Changing a minibinder against a probable nicotinate-nucleotide adenylyltransferase

The target was a probable nicotinate-nucleotide adenylyltransferase from Bacteroidota.

Target sequence: MRVALYFGSFNPVHLGHLKLAEYLTDNDLVDEVWFVISPCNPLKEQSELLDEYIRLDMLFFAIRSNPGFKACDIEFTMPIPSYSIDTLNVLSKQFPDYQFELIIGSDNALVFDQWKDYTEILTNYPVLVYPRKNYDFAQVAARYPQMNLLNTPIYDISSTQIRDSIAQKKDISQWLHPSVLQFIKENNLYQ

Starting binder sequence: MTDKERLLEVVKGRRSFESLTEEQKEAFLDNYPELWKYLSPEEKKENAGTGAKILKAEQEKRR

Folding the sequences together gives this model.
Amino acid sequence: MRVALYFGSFNPVHLGHLKLAEYLTDNDLVDEVWFVISPCNPLKEQSELLDEYIRLDMLFFAIRSNPGFKACDIEFTMPIPSYSIDTLNVLSKQFPDYQFELIIGSDNALVFDQWKDYTEILTNYPVLVYPRKNYDFAQVAARYPQMNLLNTPIYDISSTQIRDSIAQKKDISQWLHPSVLQFIKENNLYQ
Amino acid sequence: MTDKERLLEVVKGRRSFESLTEEQKEAFLDNYPELWKYLSPEEKKENAGTGAKILKAEQEKRR
């Protein structure tokens, strides 16, 4: 089974995350997408980062209708800070018959040499790259020829934009799964 | 006791999800975001992650 690991805080999960995951499964690039949600770091101020279980609830609402999508909370039981290589290795040990792949944006790809043990990641795991606005694929290809550049649309949606728009009392309905939108509004989250 | 009241007891941690009928389980999963609005601030703090625990268990059954 081929599994793309999609790491993020998902604060909140949004349609950009979901559309990318749909692209991967709909185009048979992987069999499943696992949304690997980050824990809170108790050593940092996290006024904009909601409690990890609240973020996990929202992820559940967004993905429960898609059998190819899974929420993965493995990092909640691991040392903090979380490093993608450690999670990849733990999951590969736990599921030795699965083929885990890393999915990242072109922004992260351009600074991939700052990731813990990035050469081990490149040696042992396929890396799939989706385009981000202003982060040139040509530079990614030149620096990291072993990365697999995806031909996805640019999904110009960010959790920061959503949180800022909530604080400014702007409409956010176009960026969120209906159940996530309802949960945020009903509970006054990010205000 | 109504079905809504029974579902609220589950989200408050006062009733197990497994005690629900299959129809009630579907209603719980479909309506969880709405059910949260009936929790007090203290109940919300105490019961953050109830949906996530259920989701994790349901995902593990599908492996």

All structures and binding outcomes here were predicted by computation, and none was measured.

Round 1 tried Y32R in the binder's second helix, where Y32 hydrogen-bonded to the target's D57 and lay against both D57 and F61. What Y32R produced was weaker predicted binding, so the starting design remained the running best. The variant could not be placed reliably on the target. Arginine might have paired with D57, but it probably could not replace a ring that rested on F61 while holding a hydroxyl near the acid.

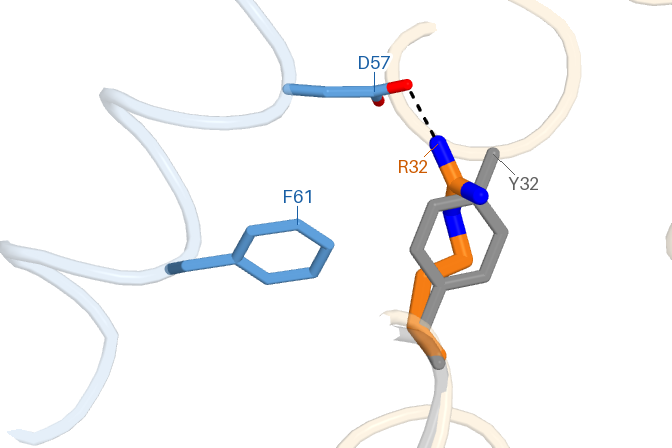
Y32R is shown near the target's D57 and F61, with the old side chain in gray, the new one in orange and target residues in blue. The close-ups each come from a single predicted structure, whose polar contacts are dashed; the text counts only contacts that most of the models share.

Round 2 made K37R/K56R. The binder's K37 leaned on the target's E186, and its K56, in the fourth helix, formed a salt bridge with the target's D73. This variant was predicted to engage the target far more strongly than the running best did, and took its place. R37 added a salt bridge to E186, R56 kept the one to D73 while reaching the target's F60, and the binder's L55 gained contact with F61. Arginine's broad, flat tip can both pair with carboxylates and lie against rings, which may explain the gain, though neither change was tested alone.

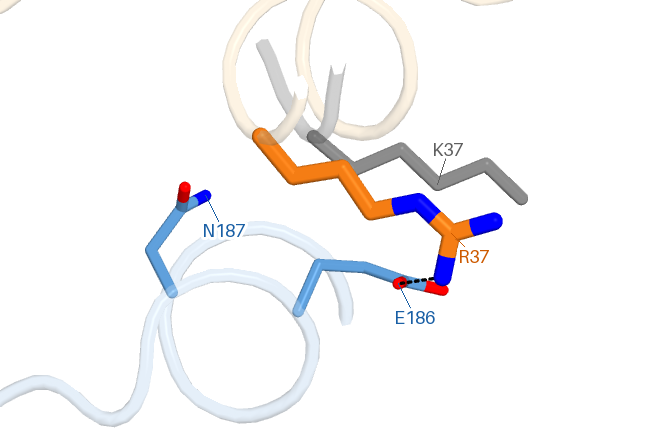
K37R is shown with the target's E186 and N187.

Round 3 introduced G49Y/G51R, in a binder loop and at the start of the fourth helix. Both glycines had hydrogen-bonded to the target's D57 through their backbones. With these changes, the complex was predicted to form far less readily, and they were dropped. No dependable binding arrangement emerged. Glycine allows tight turns and close backbone approach, so a bulky side chain at either position may have kept this stretch away from D57.

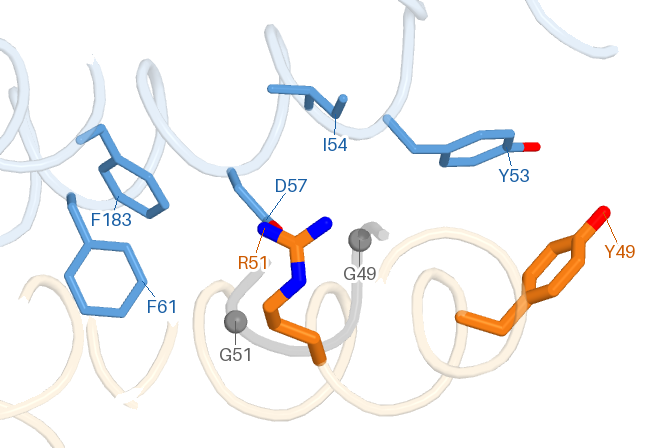
G49Y/G51R is overlaid on the earlier design's pose, with the target's Y53, I54, D57, F61 and F183.

Round 4 looked at W36F/R62E. The binder's W36 touched the target's I54, F183 and N187, while its R62 had no consistent partner on the target. The predicted call was enhanced binding, and both changes entered the running best. F36 kept only the contact with I54, and E62 stayed clear of the target. The contacts did not explain the gain, which could have come from a better-fitting ring, the altered charge, or both.

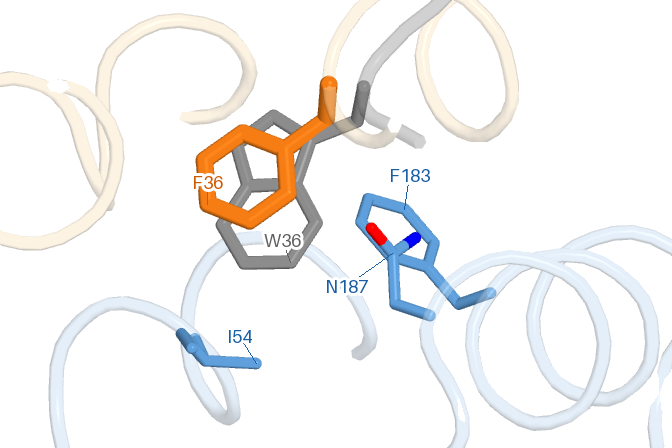
W36F is shown beside the target's I54, F183 and N187.

Round 5 tested A48V in the binder's loop, where A48 sat against the target's Y53. For A48V, predicted binding was much lower, and alanine stayed. The variant's position on the target was uncertain. Valine adds just two methyl groups, so the loss suggested either very little room beside Y53 or a loop shape that tolerated a branched residue poorly.

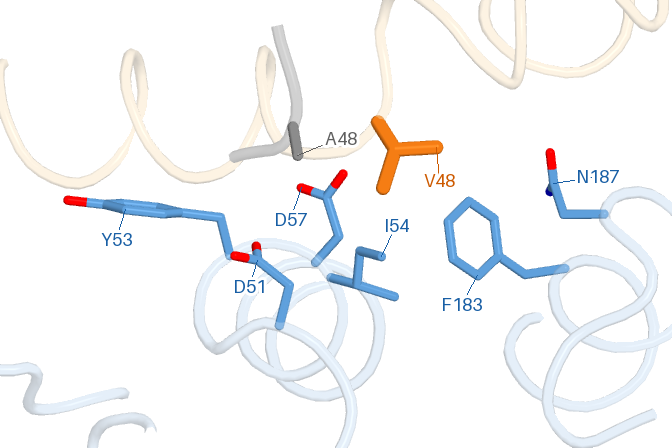
A48V is shown among the target's D51, Y53, I54, D57, F183 and N187.

Round 6 combined Y32E/L55F. The binder's Y32 hydrogen-bonded to the target's D57 and touched D57, F61 and F183, while its L55 nestled against F60, F61 and R64. Carrying this pair, the binder formed a predicted interaction far weaker than that of the running best, which was retained. No convincing complex was found. Glutamate would remove the ring and put negative charge near D57, and phenylalanine might crowd the leucine's site. Either could have been responsible.

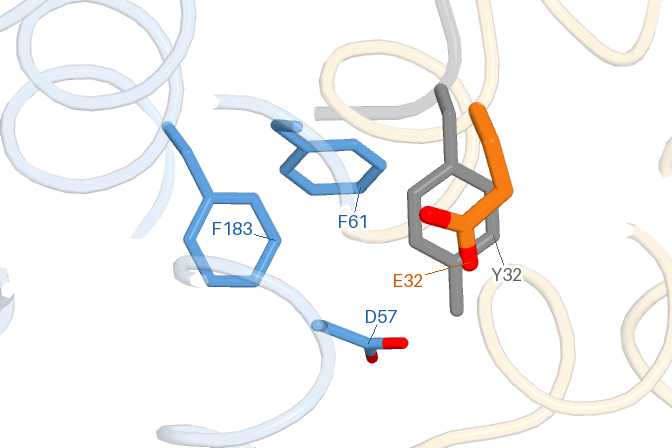
Y32E is shown near the target's D57, F61 and F183.

Round 7 tried F36Y/K44G. The binder's F36 rested on the target's I54, and K44, in its third helix, hydrogen-bonded to the target's N187. What the pair produced was much weaker predicted binding, and it was set aside. The binder had no reliable placement. An added hydroxyl may have been awkward beside nonpolar I54, while glycine would lose the lysine's hydrogen bond and could loosen the helix.

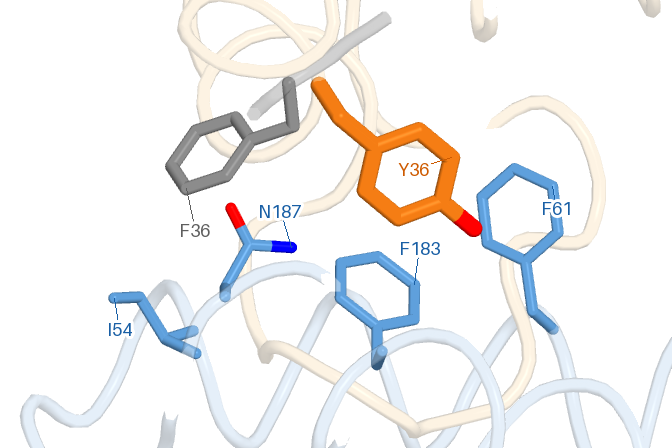
F36Y is laid onto the earlier design's pose, with the target's I54, F61, F183 and N187.

Round 8 made P33I. The binder's P33 lay against the target's Q182 and F183, with a backbone hydrogen bond to N187. The variant was predicted to engage the target less strongly than the running best did, so proline stayed. I33 still touched Q182 and F183 and also reached S179, but the bond to N187 disappeared. Elsewhere, the binder's L29 lost F61, and its R37 lost both the E186 salt bridge and a backbone hydrogen bond to N187. Replacing the compact, rigid proline probably shifted the second helix, so a local contact came at the expense of others along it.

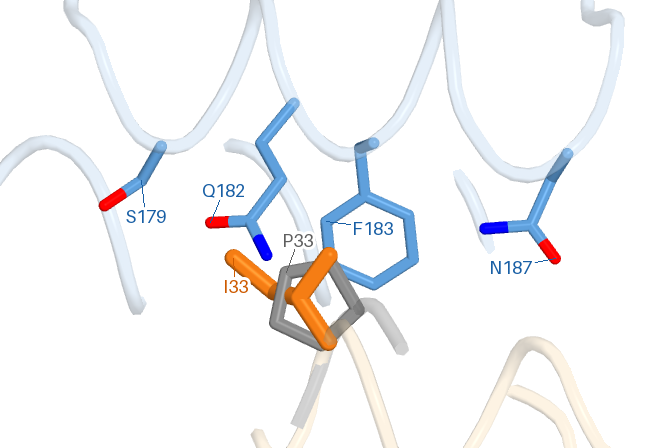
P33I is shown with the target's S179, Q182, F183 and N187.

Round 9 introduced F36D/K44H, again altering the binder's contacts with the target's I54 and N187, respectively. With this pair, the complex was predicted to form far less readily, and the running best stood. The modelled placement was unreliable. Aspartate is a poor partner for a hydrocarbon side chain such as I54, and histidine lacks lysine's reach. As in round 7, the two effects could not be separated.

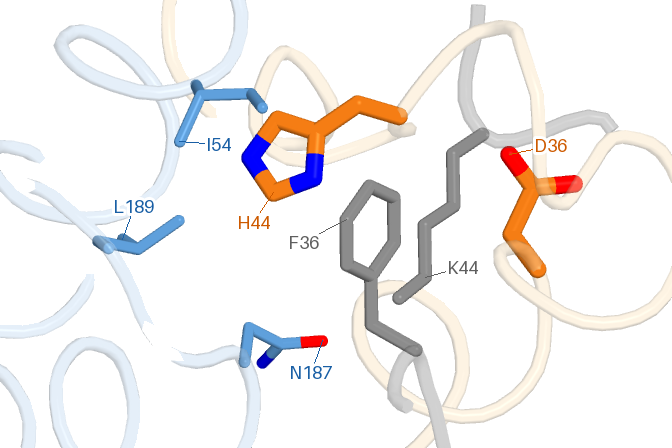
F36D/K44H is superimposed on the earlier design's pose, with the target's I54, N187 and L189.

Round 10 looked at D30W/P33N. The binder's D30 formed a salt bridge with the target's R64, and its P33 met Q182, F183 and N187. The predicted call was sharply reduced binding, and neither change was kept. No clear binding arrangement remained. Tryptophan could not preserve the charge pair, and asparagine would offer F183 a polar group in place of proline's ring, so both were plausible causes.

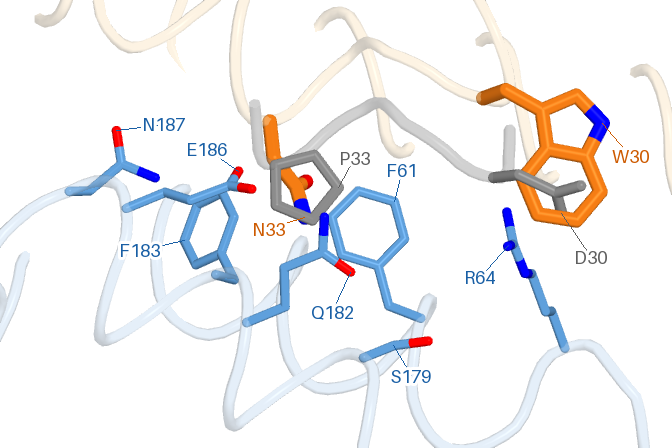
D30W/P33N is shown with the target's F61, R64, S179, Q182, F183, E186 and N187.

Round 11 tested A48N, at the binder alanine that touched the target's Y53. For A48N, predicted binding was much lower, and the change was discarded. The variant could not be positioned with confidence. Polar asparagine had now fared as poorly as nonpolar valine, suggesting that size mattered more here than polarity.

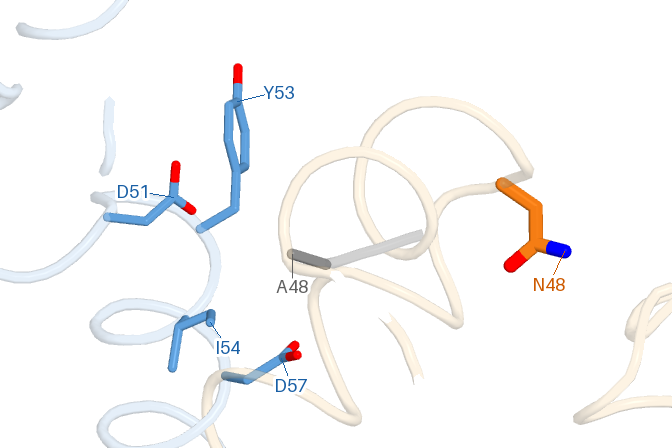
A48N is overlaid on the earlier design's pose, near the target's D51, Y53, I54 and D57.

Round 12 combined A48R/L55Y. The binder's A48 touched the target's Y53, and its L55 touched F60, F61 and R64. Carrying both changes, the binder formed a predicted interaction far weaker than that of the running best, and they were dropped. There was no trustworthy placement. Given the earlier results at position 48, arginine's bulk could have sufficed, so this round said little about tyrosine at 55.

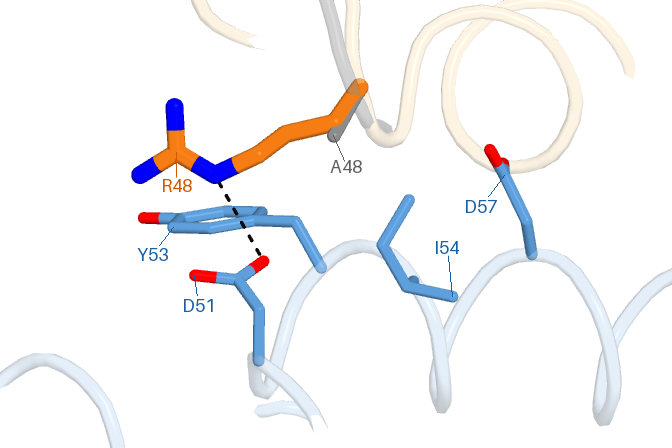
A48R is shown near the target's D51, Y53, I54 and D57.

Round 13 tried L29V/A52I. The binder's L29 lay on the target's F61. Its A52 fitted against the target's L56 and F60 and hydrogen-bonded to D57 through the backbone. What the pair produced was much weaker predicted binding, leaving the running best unchanged. The complex was poorly defined. Valine may have fallen short of F61, or isoleucine may have wedged the fourth helix away from D57.

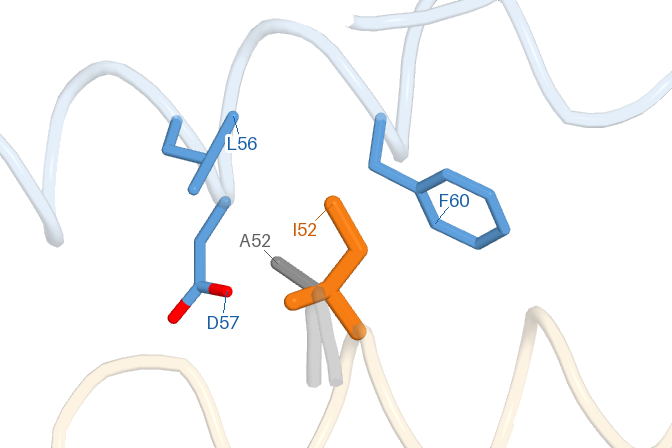
A52I is shown beside the target's L56, D57 and F60.

Round 14 made E34M in the binder's second helix, where E34 only grazed the target's Q182 and E186. The variant was predicted to engage the target more strongly than the running best did, and replaced it. M34 brushed the same residues just as lightly, so the contacts offered no explanation. Removing a negative charge near E186 might have helped.

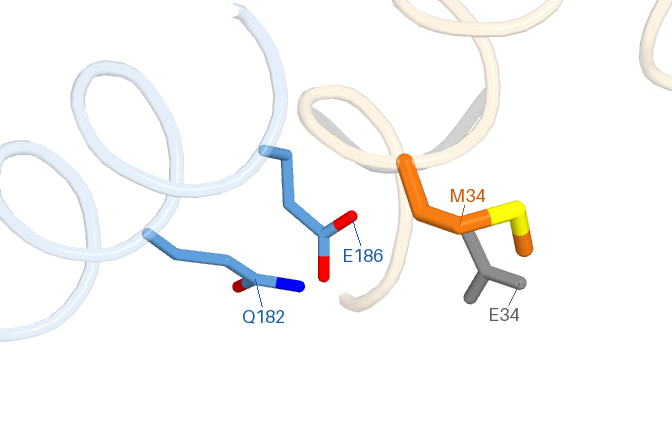
E34M is shown with the target's Q182 and E186.

Round 15 introduced E18D/M34E. The binder's loop residue E18 had no lasting target contact, and its M34 skimmed the target's Q182 and E186. With these changes, the complex was predicted to form about as readily, so the running best kept E18 and M34. D18 stayed off the target, and E34 again made only glancing contact. Restoring glutamate at no clear cost cast doubt on the charge explanation: either methionine's advantage was modest or E18D offset its loss.

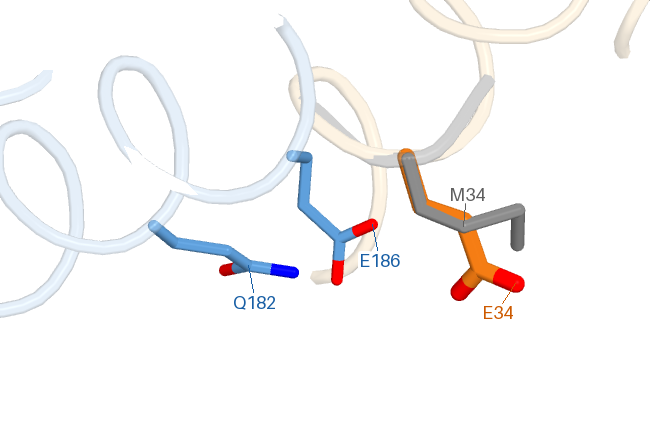
M34E is shown with the target's Q182 and E186.

Round 16 looked at K44L/L55G. The binder's K44 by now made only faint contact with the target's N187, while its L55 still lay against F60, F61 and R64. The predicted call was greatly reduced binding, and the pair was not kept. The binder found no dependable position. Glycine would strip away the leucine's nonpolar contact and could weaken the helix, making it the likelier cause, though K44L was not tested separately.

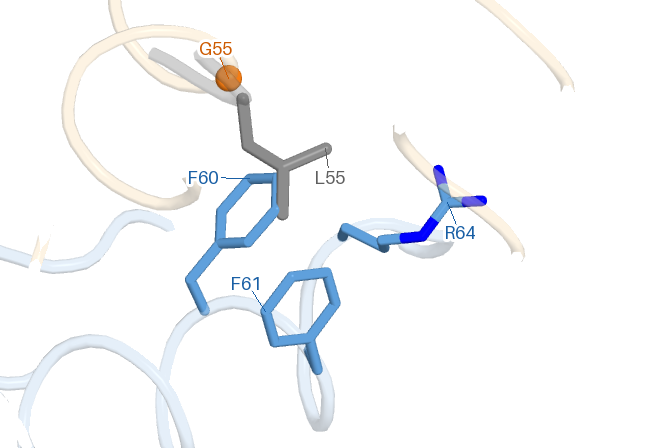
L55G is shown near the target's F60, F61 and R64.

Round 17 tested G49Y/R56V. The binder's G49 hydrogen-bonded to the target's D57 through its backbone, and its R56 lay on F60 and paired with D73. For this pair, predicted binding was much lower, and the running best held. No reliable complex was obtained. Valine could not form the salt bridge, but G49Y had also been part of the large loss in round 3 and might have been enough by itself.

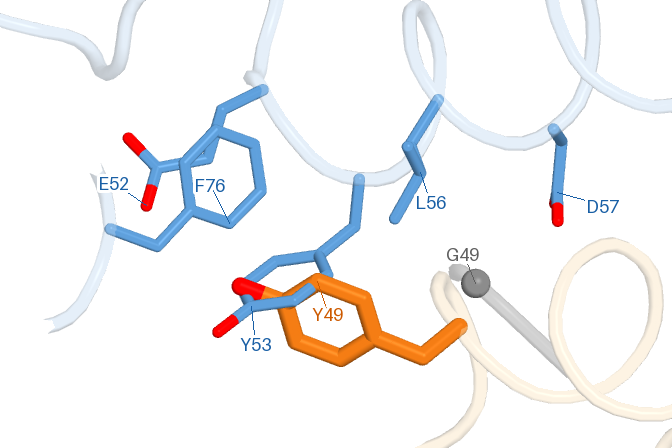
G49Y is laid onto the earlier design's pose, with the target's E52, Y53, L56, D57 and F76.

Round 18 combined A52I/L55D. The binder's A52 touched the target's L56 and F60 and made a backbone bond to D57, while its L55 met F60, F61 and R64. Carrying these changes, the binder formed a predicted interaction far weaker than that of the running best, and both were discarded. Its placement was again uncertain. Isoleucine may have crowded the alanine's site, and aspartate, despite the nearby R64, would put a charge against aromatic rings.

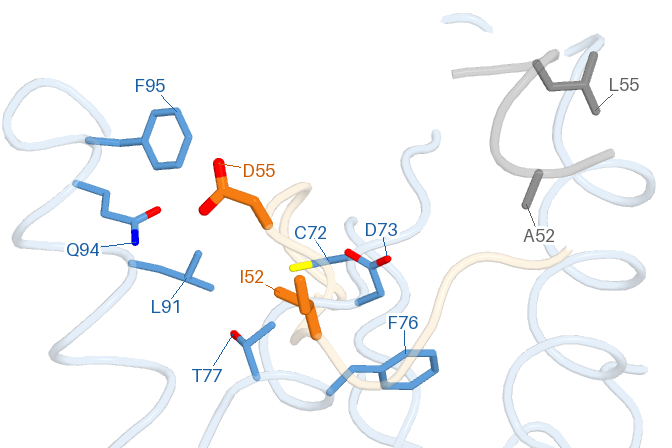
A52I/L55D is superimposed on the earlier design's pose, with the target's C72, D73, F76, T77, L91, Q94 and F95.

The best design overall came from round 14 and carried E34M/W36F/K37R/K56R/R62E. It was predicted to bind far better than the starting design, with a confidently modelled interface.

Final binder sequence: MTDKERLLEVVKGRRSFESLTEEQKEAFLDNYPMLFRYLSPEEKKENAGTGAKILRAEQEKER

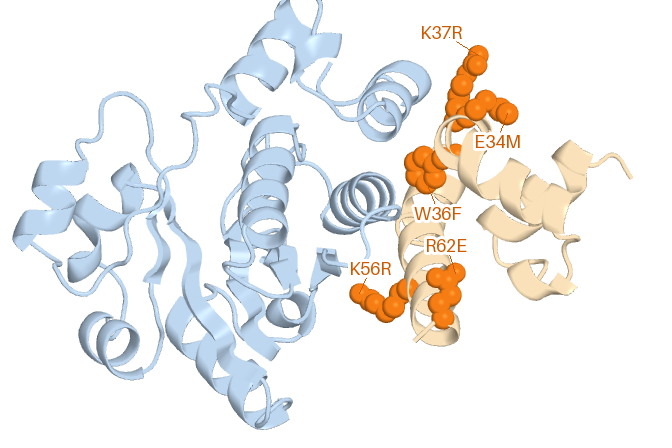
The whole final complex is shown with the target in pale blue, the binder in pale orange and the side chains that differ from the start as orange spheres.

For this target, the predictions favored a binder that fitted closely around D57 and covered the neighboring nonpolar surface. The binder's G49, G51 and A52 presented backbone to D57, and its Y32 added a hydrogen bond while lying against F61 and F183. Small residues were preferred in this loop and helix start, most clearly alanine at 48 against the target's Y53. Around them, the favored binder had leucines at 29 and 55 against the target's F61 and F60, proline at 33 against Q182 and F183, and phenylalanine at 36 against I54.

The predictions also favored matching charges: binder arginines at 37 and 56 for the target's E186 and D73, and aspartate at 30 for its R64. Methionine at 34 and glutamate at 62 were less certain preferences. Single changes argued against enlarging the binder's A48, replacing its Y32 with arginine, or replacing its P33 with isoleucine. Paired changes, with less certainty about the cause, argued against bulk at binder positions 49, 51 and 52, more polar residues at 36, and giving up L29, D30, K44, L55 or the positive charge at 56.